Designing a minibinder for a SIMPL domain-containing protein

The target is a SIMPL domain-containing protein from Sphingomonadales, possibly a single domain of it.

Target sequence: MRLSLGMMLAISSCPAFAQAAAEPAPSIQVVGVGTVSTRPDVANLVYWVTGEGKTADAASAALAAKQKAIADGLAGFLGREARLSSGEISVIETRSPECDGPGTYNGRPRLSEGVCAVSGYVASLQGMVRTGVVEKAATAAGLAARLGARDARVQSFQVGDLADAQRRATAAAISNAEAKAEAMAAGAGVRLGPLLSLNDQSSGSDLVVSGGFQSLASAPPPPPPPVAIEVSPRPIETQGRVLARYAIIR

Starting binder: QEFFMTEQQYKDFKEFRDFFNKFFRDYMRKNPKGGGADSEARREMEREYEEEQEYFREVDERAERHFPRR

The two are predicted to dock like this:
């Protein structure tokens, strides 16, 4: 009878559950942590520059002349490996100070006439410099200021090759995990077997340190800008973290 | 104390001074007085150049007293 298949409904499927009770293979699981300390080899500078004129074109031309002088000076001082860039130009109208004074203010329509007539234009932009010459960065900010820049400063220091720092930190984390697992095995009276799994837990790491905030803030008053500026940024720590699981050998 | 510097700091100062002087003199040569647009920018650069000469001279005089040539 082809319903002899009814026996295969058997039902025999039930015994498979008993074997699902088999225990996972014994193992040791550890979190390894590694830290590498790297001196920053990149500095990022920022500055502002403005130009003024009676027309928007004149203000933009004045801005361009100042920006060119600053960029040329910074490129010459820092050398060929400096990467200079800038944001977009912003041009705004200016009016007599009396337009904002006590006799003129909110609550009345403001016409562009009389003391509130457009008196000129100010063009501005932000300049940015990335340089590998970290030791000259603070002096370069001082040079930019002397060339007409406003608010020139070292914005941050960083590690240029973060991938390499991360690789070394991860390698250190793996070595740390192995050492921990060996110690655990020895303490438990067993032997450490092969690595069964390795999970990188360094995700979400924003380990870029903005040392520039503090280095620049501690500088004394700057009439002698080239030699009084501290140029020794703190090392940046890069952390690796792994979850490792090892077999146990009896 | 504030004006006191090491030999390395003075070496770095001289490098900056030499660069600064060359750059500003080249700028003023390329942008002569009364020559063109943006003469206000030229005047500002000349003012900054002259002000820094006073500072450079003061540092050099102090350094010569502190670091004898021989």
């Amino acid at each position: 009878m082809r319903l002899s298949l009814g026996m295969m409904l058997a039902i025999s499927s039930c015994p498979a559950f008993a074997q699902a009770a088999a225990e996972p293979a014994p193992s040791i699981q550890v979190v390894g942590v590694g830290t590498v300390s790297t001196r920053p080899d990149v500095a990022n500078l920022v500055y502002w520059v403005t130009g003024e004129g009676k027309t928007a074109d004149a203000a933009s031309a004045a801005l361009a002349a100042k920006q060119k002088a600053i960029a040329d000076g910074l490129a010459g001082f820092l050398g060929r490996e400096a990467r200079l860039s800038s944001g977009e130009i912003s041009v705004i109208e200016t009016r007599s100070p009396e337009c904002d004074g006590p006799g003129t203010y909110n609550g009345r329509p403001r016409l562009s006439e009389g003391v509130c007539a457009v008196s000129g234009y100010v063009a501005s932009l932000q300049g940015m410099v990335r340089t590998g010459v970290v030791e000259k960065a603070a002096t370069a900010a001082g040079l930019a200021a002397r060339l007409g820049a406003r608010d020139a400063r070292v914005q941050s220091f960083q590690v240029g090759d973060l991938a390499d720092a991360q690789r070394r930190a991860t390698a250190a984390a793996i070595s740390n995990a192995e050492a921990k697992a060996e110690a655990m095995a020895a303490g438990a009276g067993v032997r450490l077997g092969p690595l069964l799994s390795l999970n990188d837990q360094s995700s979400g790491s924003d380990l870029v340190v903005s040392g520039g905030f503090q280095s620049l803030a501690s500088a004394p008053p700057p009439p002698p800008p080239p030699v009084a500026i501290e140029v020794s940024p703190r090392p940046i720590e890069t952390q690796g973290r792994v979850l490792a699981r090892y077999a146990i050998i009896r | 104390q504030e004006f006191f510097m090491t030999e390395q700091q003075y070496k770095d100062f001289k490098e900056f001074r030499d660069f600064f002087n060359k750059f500003f003199r080249d700028y003023m040569r390329k942008n002569p007085k009364g020559g063109g647009a943006d003469s206000e920018a030229r005047r500002e650069m000349e003012r900054e150049y002259e002000e820094e000469q006073e500072y450079f001279r003061e540092v050099d005089e102090r350094a010569e007293r502190h670091f004898p040539r021989r």

All structures and binding changes here are computed predictions, not measurements.

1. We begin with Y to F at position 27, in the binder's first helix. Once this variant is adopted, the binder is predicted to bind the target far more loosely. Y27 only grazes the target's A69, yet without its hydroxyl the binder has no reliable placement. So light a contact does not explain the loss, and we keep the starting design.

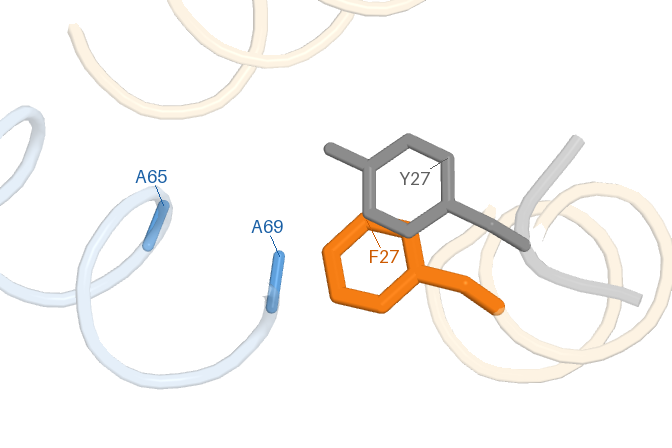
Y to F at binder position 27 near the target's A65 and A69, with the old side chain gray, the new one orange and target residues blue. Each close-up shows one of several predicted models, with close polar atoms joined by dashes; some don't hold up in repeat predictions, and the text doesn't count them.

2. Once A to G at position 37 is made, in a binder loop, the predicted interaction with the target is severely undermined. A37 has no lasting contact with the target, but with glycine the complex becomes uncertain. Glycine allows the backbone more freedom, so it may loosen the link between the helices.

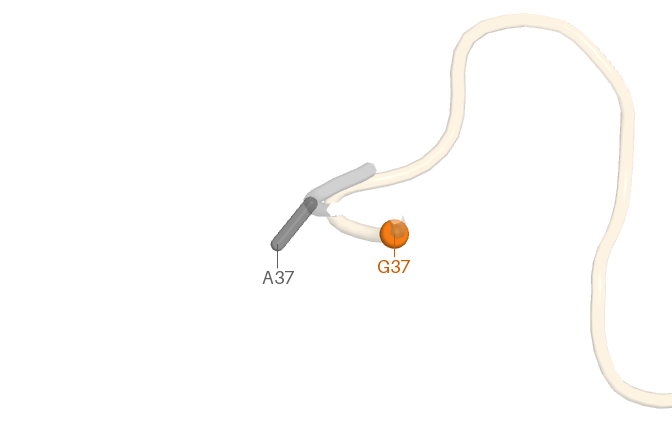
A to G at binder position 37, laid onto the earlier pose, with no target residue near enough to draw.

3. Back in the first helix, we take F to Y at position 23. In comparison to the running best, this binder shows a large loss of predicted affinity. F23 rests against the target's D72, G73 and L147, while Y23 yields no dependable arrangement. A glycine in a helix leaves a shallow hollow that a flat ring can cover, and there may be no room here for an added hydroxyl.

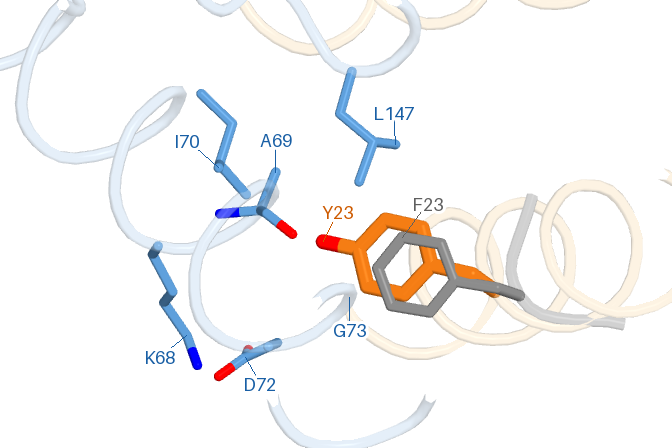
F to Y at binder position 23, with the target's K68, A69, I70, D72, G73 and L147.

4. For the variant with F to V at position 23, the interface is predicted to bind much worse. With valine, the binder finds no clear place on the target. Valine is hydrophobic too, but it is short and branched, and probably cannot span the target's D72, G73 and L147 as the ring does.

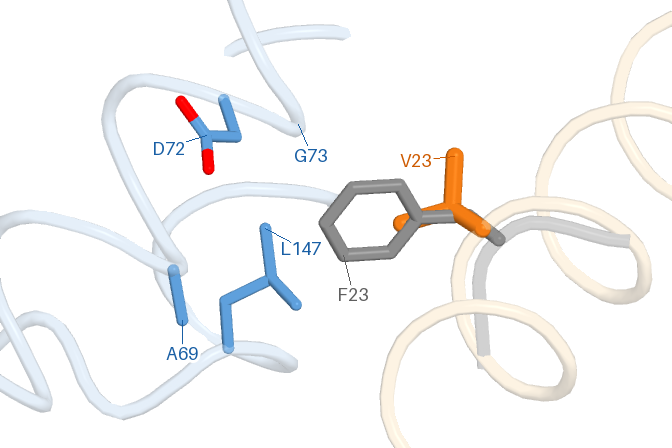
F to V at binder position 23, laid onto the earlier pose, with the target's A69, D72, G73 and L147.

5. Following E to Y at position 52, in the binder's second helix, the complex is predicted to be far less stable. The binder's E52 lies against the target's R146 and forms a salt bridge with it. Tyrosine removes the charge and adds bulk, and the docking becomes unreliable. This variant alone cannot tell us which matters.

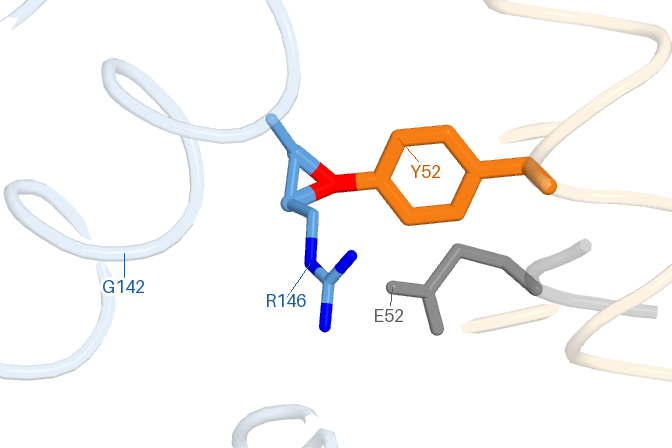
E to Y at binder position 52, with the target's G142 and R146.

6. Once the variant with Y to V at position 27 is adopted, the binder is expected to hold the target much more loosely. The faint contact with the target's A69 gives way to an unsettled complex. Neither a plain ring nor a small hydrophobic group replaces this tyrosine, which suggests a role that its contacts do not reveal.

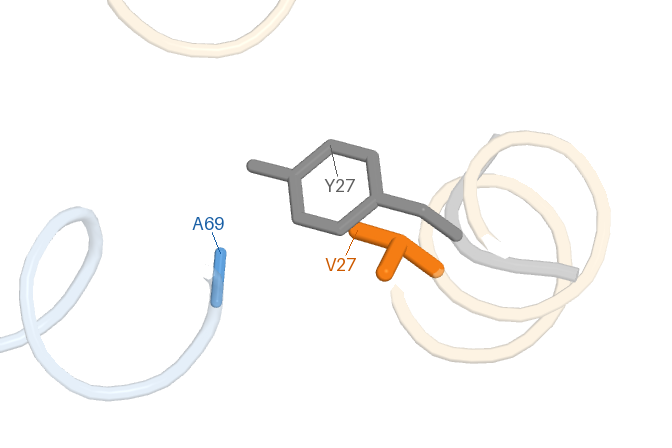
Y to V at binder position 27, with the target's A69.

7. Once E to S at position 52 is made, the predicted interaction is strengthened. The salt bridge and packing with the target's R146 are replaced by a hydrogen bond to the same residue. So the negative charge is dispensable here. Taken with the tyrosine result, this suggests that a small polar group suits the space beside the arginine. We carry S52 forward in the new running best.

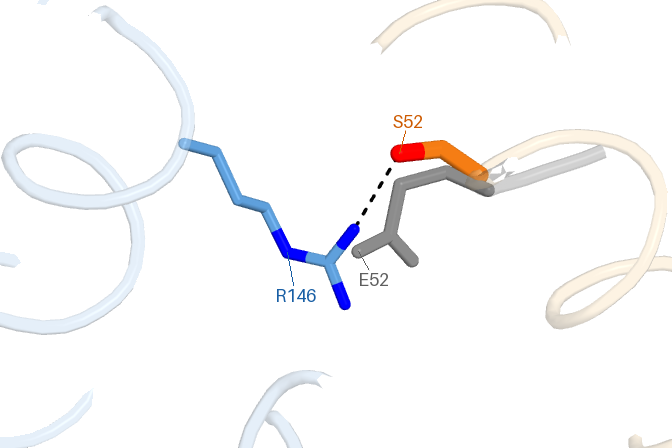
E to S at binder position 52, with the target's R146.

8. In comparison to the running best, the binder carrying F to D at position 23 shows a steep fall in predicted affinity. The ring that covers the target's D72, G73 and L147 is gone, and no convincing complex emerges. Aspartate offers little nonpolar surface and could be repelled by D72. All these replacements point to a need for phenylalanine's particular size and nonpolar character.

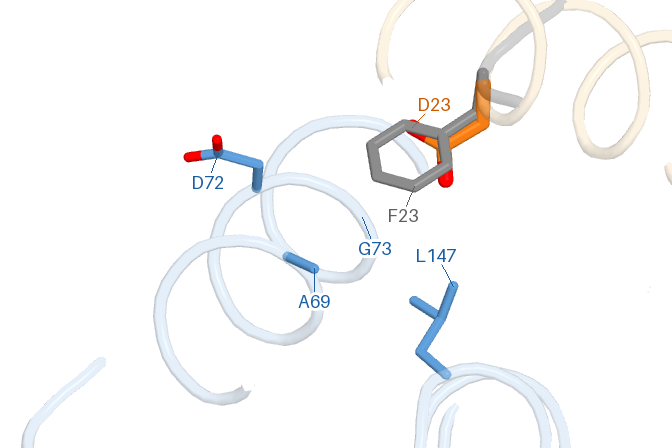
F to D at binder position 23, laid onto the earlier pose, with the target's A69, D72, G73 and L147.

9. For the variant with E to D at position 15, in the first helix, the modelled interface binds far worse. E15 has no consistent target contact in the running best, yet shortening it by one carbon leaves the binder's placement in doubt. The contacts offer no explanation, though aspartate is generally less comfortable in a helix than glutamate.

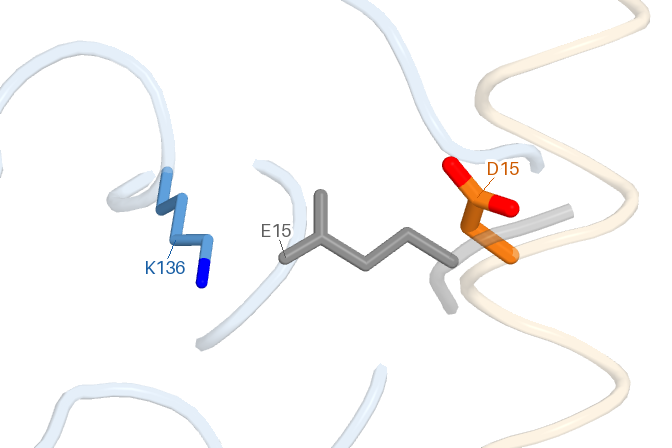
E to D at binder position 15, with the target's K136.

10. Following Y to L at position 55, in the second helix, the complex is predicted to be less stable. Y55 brushes the target's R146 and its loop residues P226 and V227, whereas leucine settles against P226 alone. Perhaps the broad reach of the ring is worth more than one firmer contact. We keep the tyrosine.

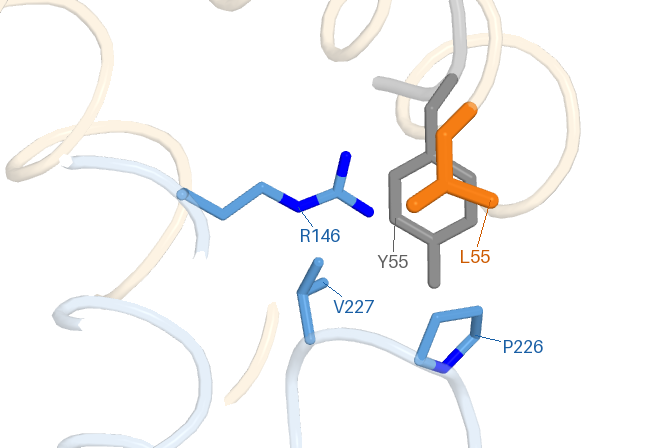
Y to L at binder position 55, with the target's R146, P226 and V227.

11. Once the variant with F to L at position 13 is adopted, the binder is predicted to bind far more loosely. From the first helix, F13 leans on V227 in that same target loop. With leucine, the binder has no well-defined position. Being hydrophobic is apparently not enough, and the ring's reach or flat shape may be needed.

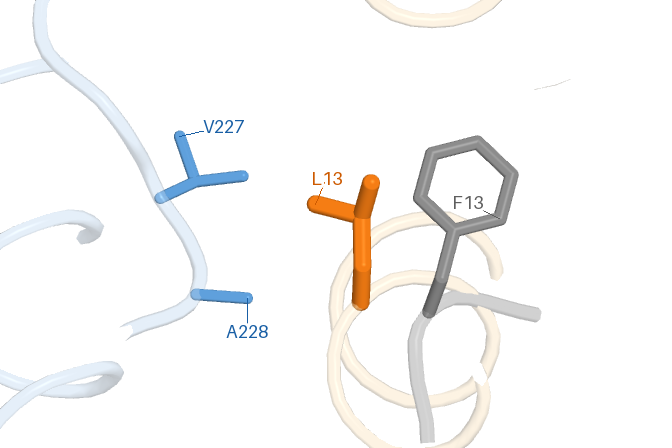
F to L at binder position 13, with the target's V227 and A228.

12. Once E to Q at position 48 is made, in the second helix, the predicted interaction is undermined. Glutamine still lies against the target's R146 but loses glutamate's salt bridge. Elsewhere, the binder's M5 and Y55 gain packing on the target's A228 and R146, respectively. Meanwhile the binder's F19 leaves the target's G73, and its E44 loses a salt bridge to the target's K66. Since glutamine is nearly the same shape as glutamate, the missing charge is the likely cause, and E48 stays.

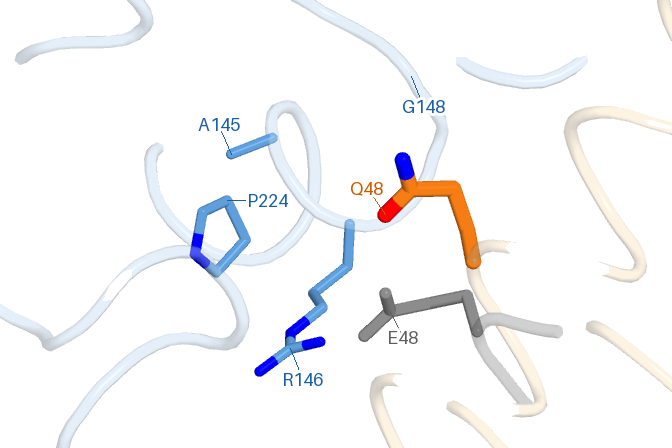
E to Q at binder position 48, with the target's A145, R146, G148 and P224.

13. In comparison to the running best, the binder carrying F to V at position 24, in the first helix, shows a gain in predicted affinity. F24 touches the target's L147 in the starting design but has no stable contact in the running best. Valine just reaches L147, and the binder's A41 now packs against the target's A65. Removing an underused ring may let the helices settle more comfortably. V24 joins S52 in the running best.

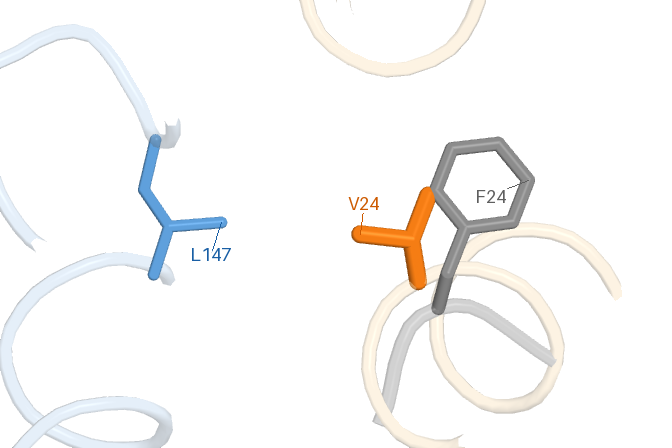
F to V at binder position 24, with the target's L147.

14. For the variant with F to N at position 20, also in the first helix, the interface is expected to bind much worse. F20 lies across the target's R146 and L147, and asparagine leaves the complex unresolved. A short polar side chain probably cannot cover the leucine and the arginine's nonpolar stem.

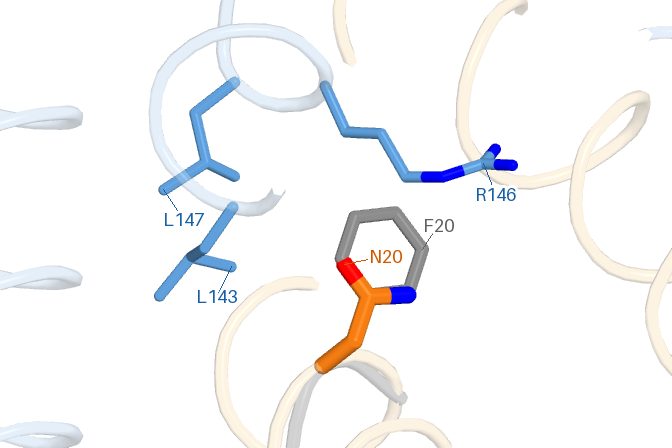
F to N at binder position 20, laid onto the earlier pose, with the target's L143, R146 and L147.

15. Following F to R at position 16, one helical turn away, the modelled complex is far less stable. F16 nestles among the target's T139, L143, R146 and P226, while the arginine variant has no trustworthy placement. The change puts a positive charge on a largely nonpolar patch beside R146, so lost packing and repulsion may both contribute.

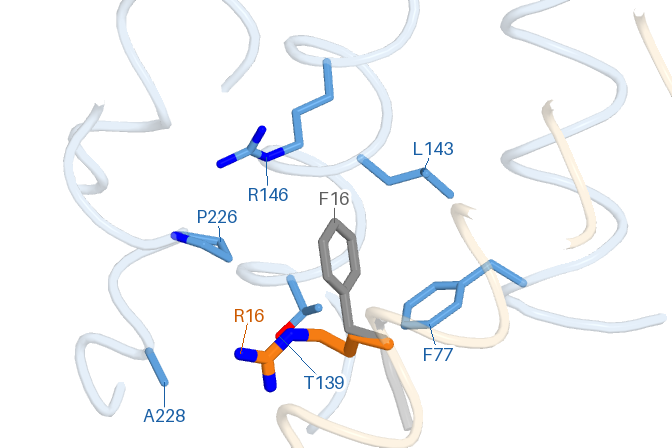
F to R at binder position 16, laid onto the earlier pose, with the target's F77, T139, L143, R146, P226 and A228.

16. Once the variant with F to Y at position 20 is adopted, the binder is predicted to bind more tightly. Tyrosine keeps the contacts with the target's R146 and L147 and adds L143. The binder's F13 and F16 also gain packing on the target's V227. Unlike asparagine, tyrosine preserves the ring, and with no new hydrogen bond in evidence, the benefit plausibly comes from a closer fit. We carry Y20 forward.

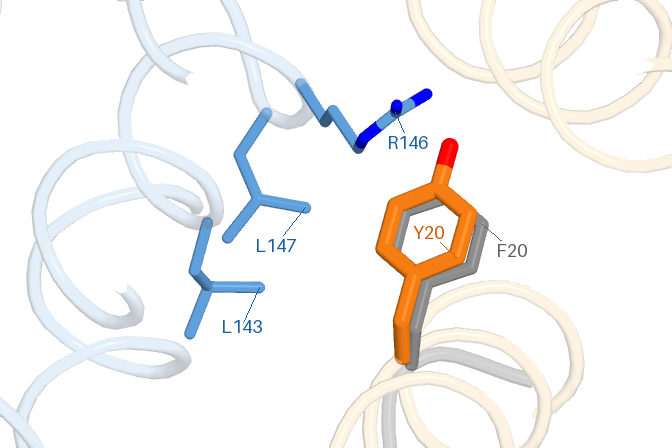
F to Y at binder position 20, with the target's L143, R146 and L147.

17. Once F to Y at position 16 is made, the predicted interaction is preserved at about the level of the running best. Tyrosine retains the target's T139, L143 and R146 and adds a hydrogen bond to R146, but gives up F77 and V227. The binder's Y55 also picks up the target's P224. These gains and losses seem to cancel, and F16 stays.

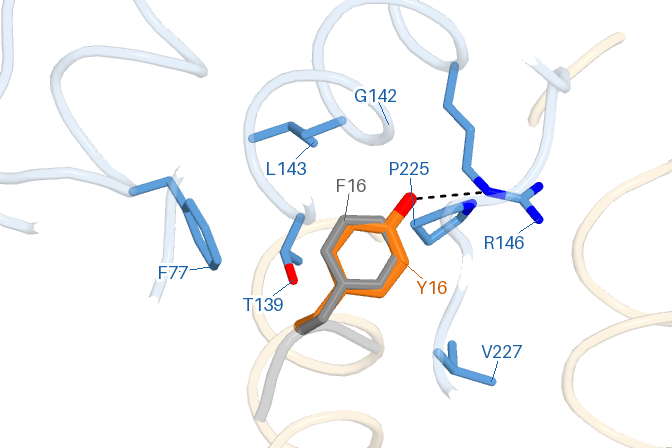
F to Y at binder position 16, with the target's F77, T139, G142, L143, R146, P225 and V227.

The best design overall is variant 16, which combines E to S at position 52, F to V at position 24 and F to Y at position 20. It is predicted to bind far better than the starting design, with a confidently modelled interface.

Final binder: QEFFMTEQQYKDFKEFRDFYNKFVRDYMRKNPKGGGADSEARREMEREYEESQEYFREVDERAERHFPRR

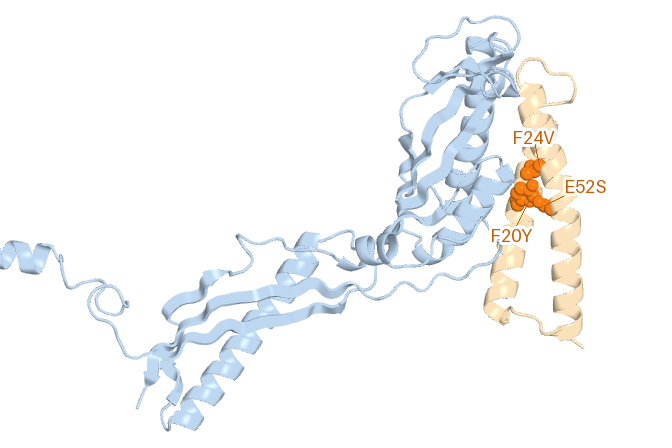
The final complex, with the target pale blue, the binder pale orange and the side chains that differ from the start as orange spheres.

So what does this target want? The predictions favor a row of aromatic rings on the binder's first helix, covering the target's helical surface around G73, F77, L143 and L147. Binder position 16 takes phenylalanine or tyrosine, position 20 does best with tyrosine, and position 23 tolerates none of the replacements tried for phenylalanine. F19 shares this surface, though it is untested. At the edges, the binder's F13 and Y55 meet the target's V227, and both outperform leucine. Position 24 does better with a compact valine than with phenylalanine.

Beside the target's R146, the predictions favor a negative charge at binder position 48 and a small hydrogen-bonding serine at 52. In the final model, the binder's E15 and E44 add salt bridges to the target's K136 and K66, respectively.

The predictions argue against short or charged replacements for the central rings, a bulky ring at position 52, and neutralizing position 48. They also favor leaving the binder's E15, Y27 and A37 alone, since even conservative changes there bring large predicted losses, despite little or no target contact at the time.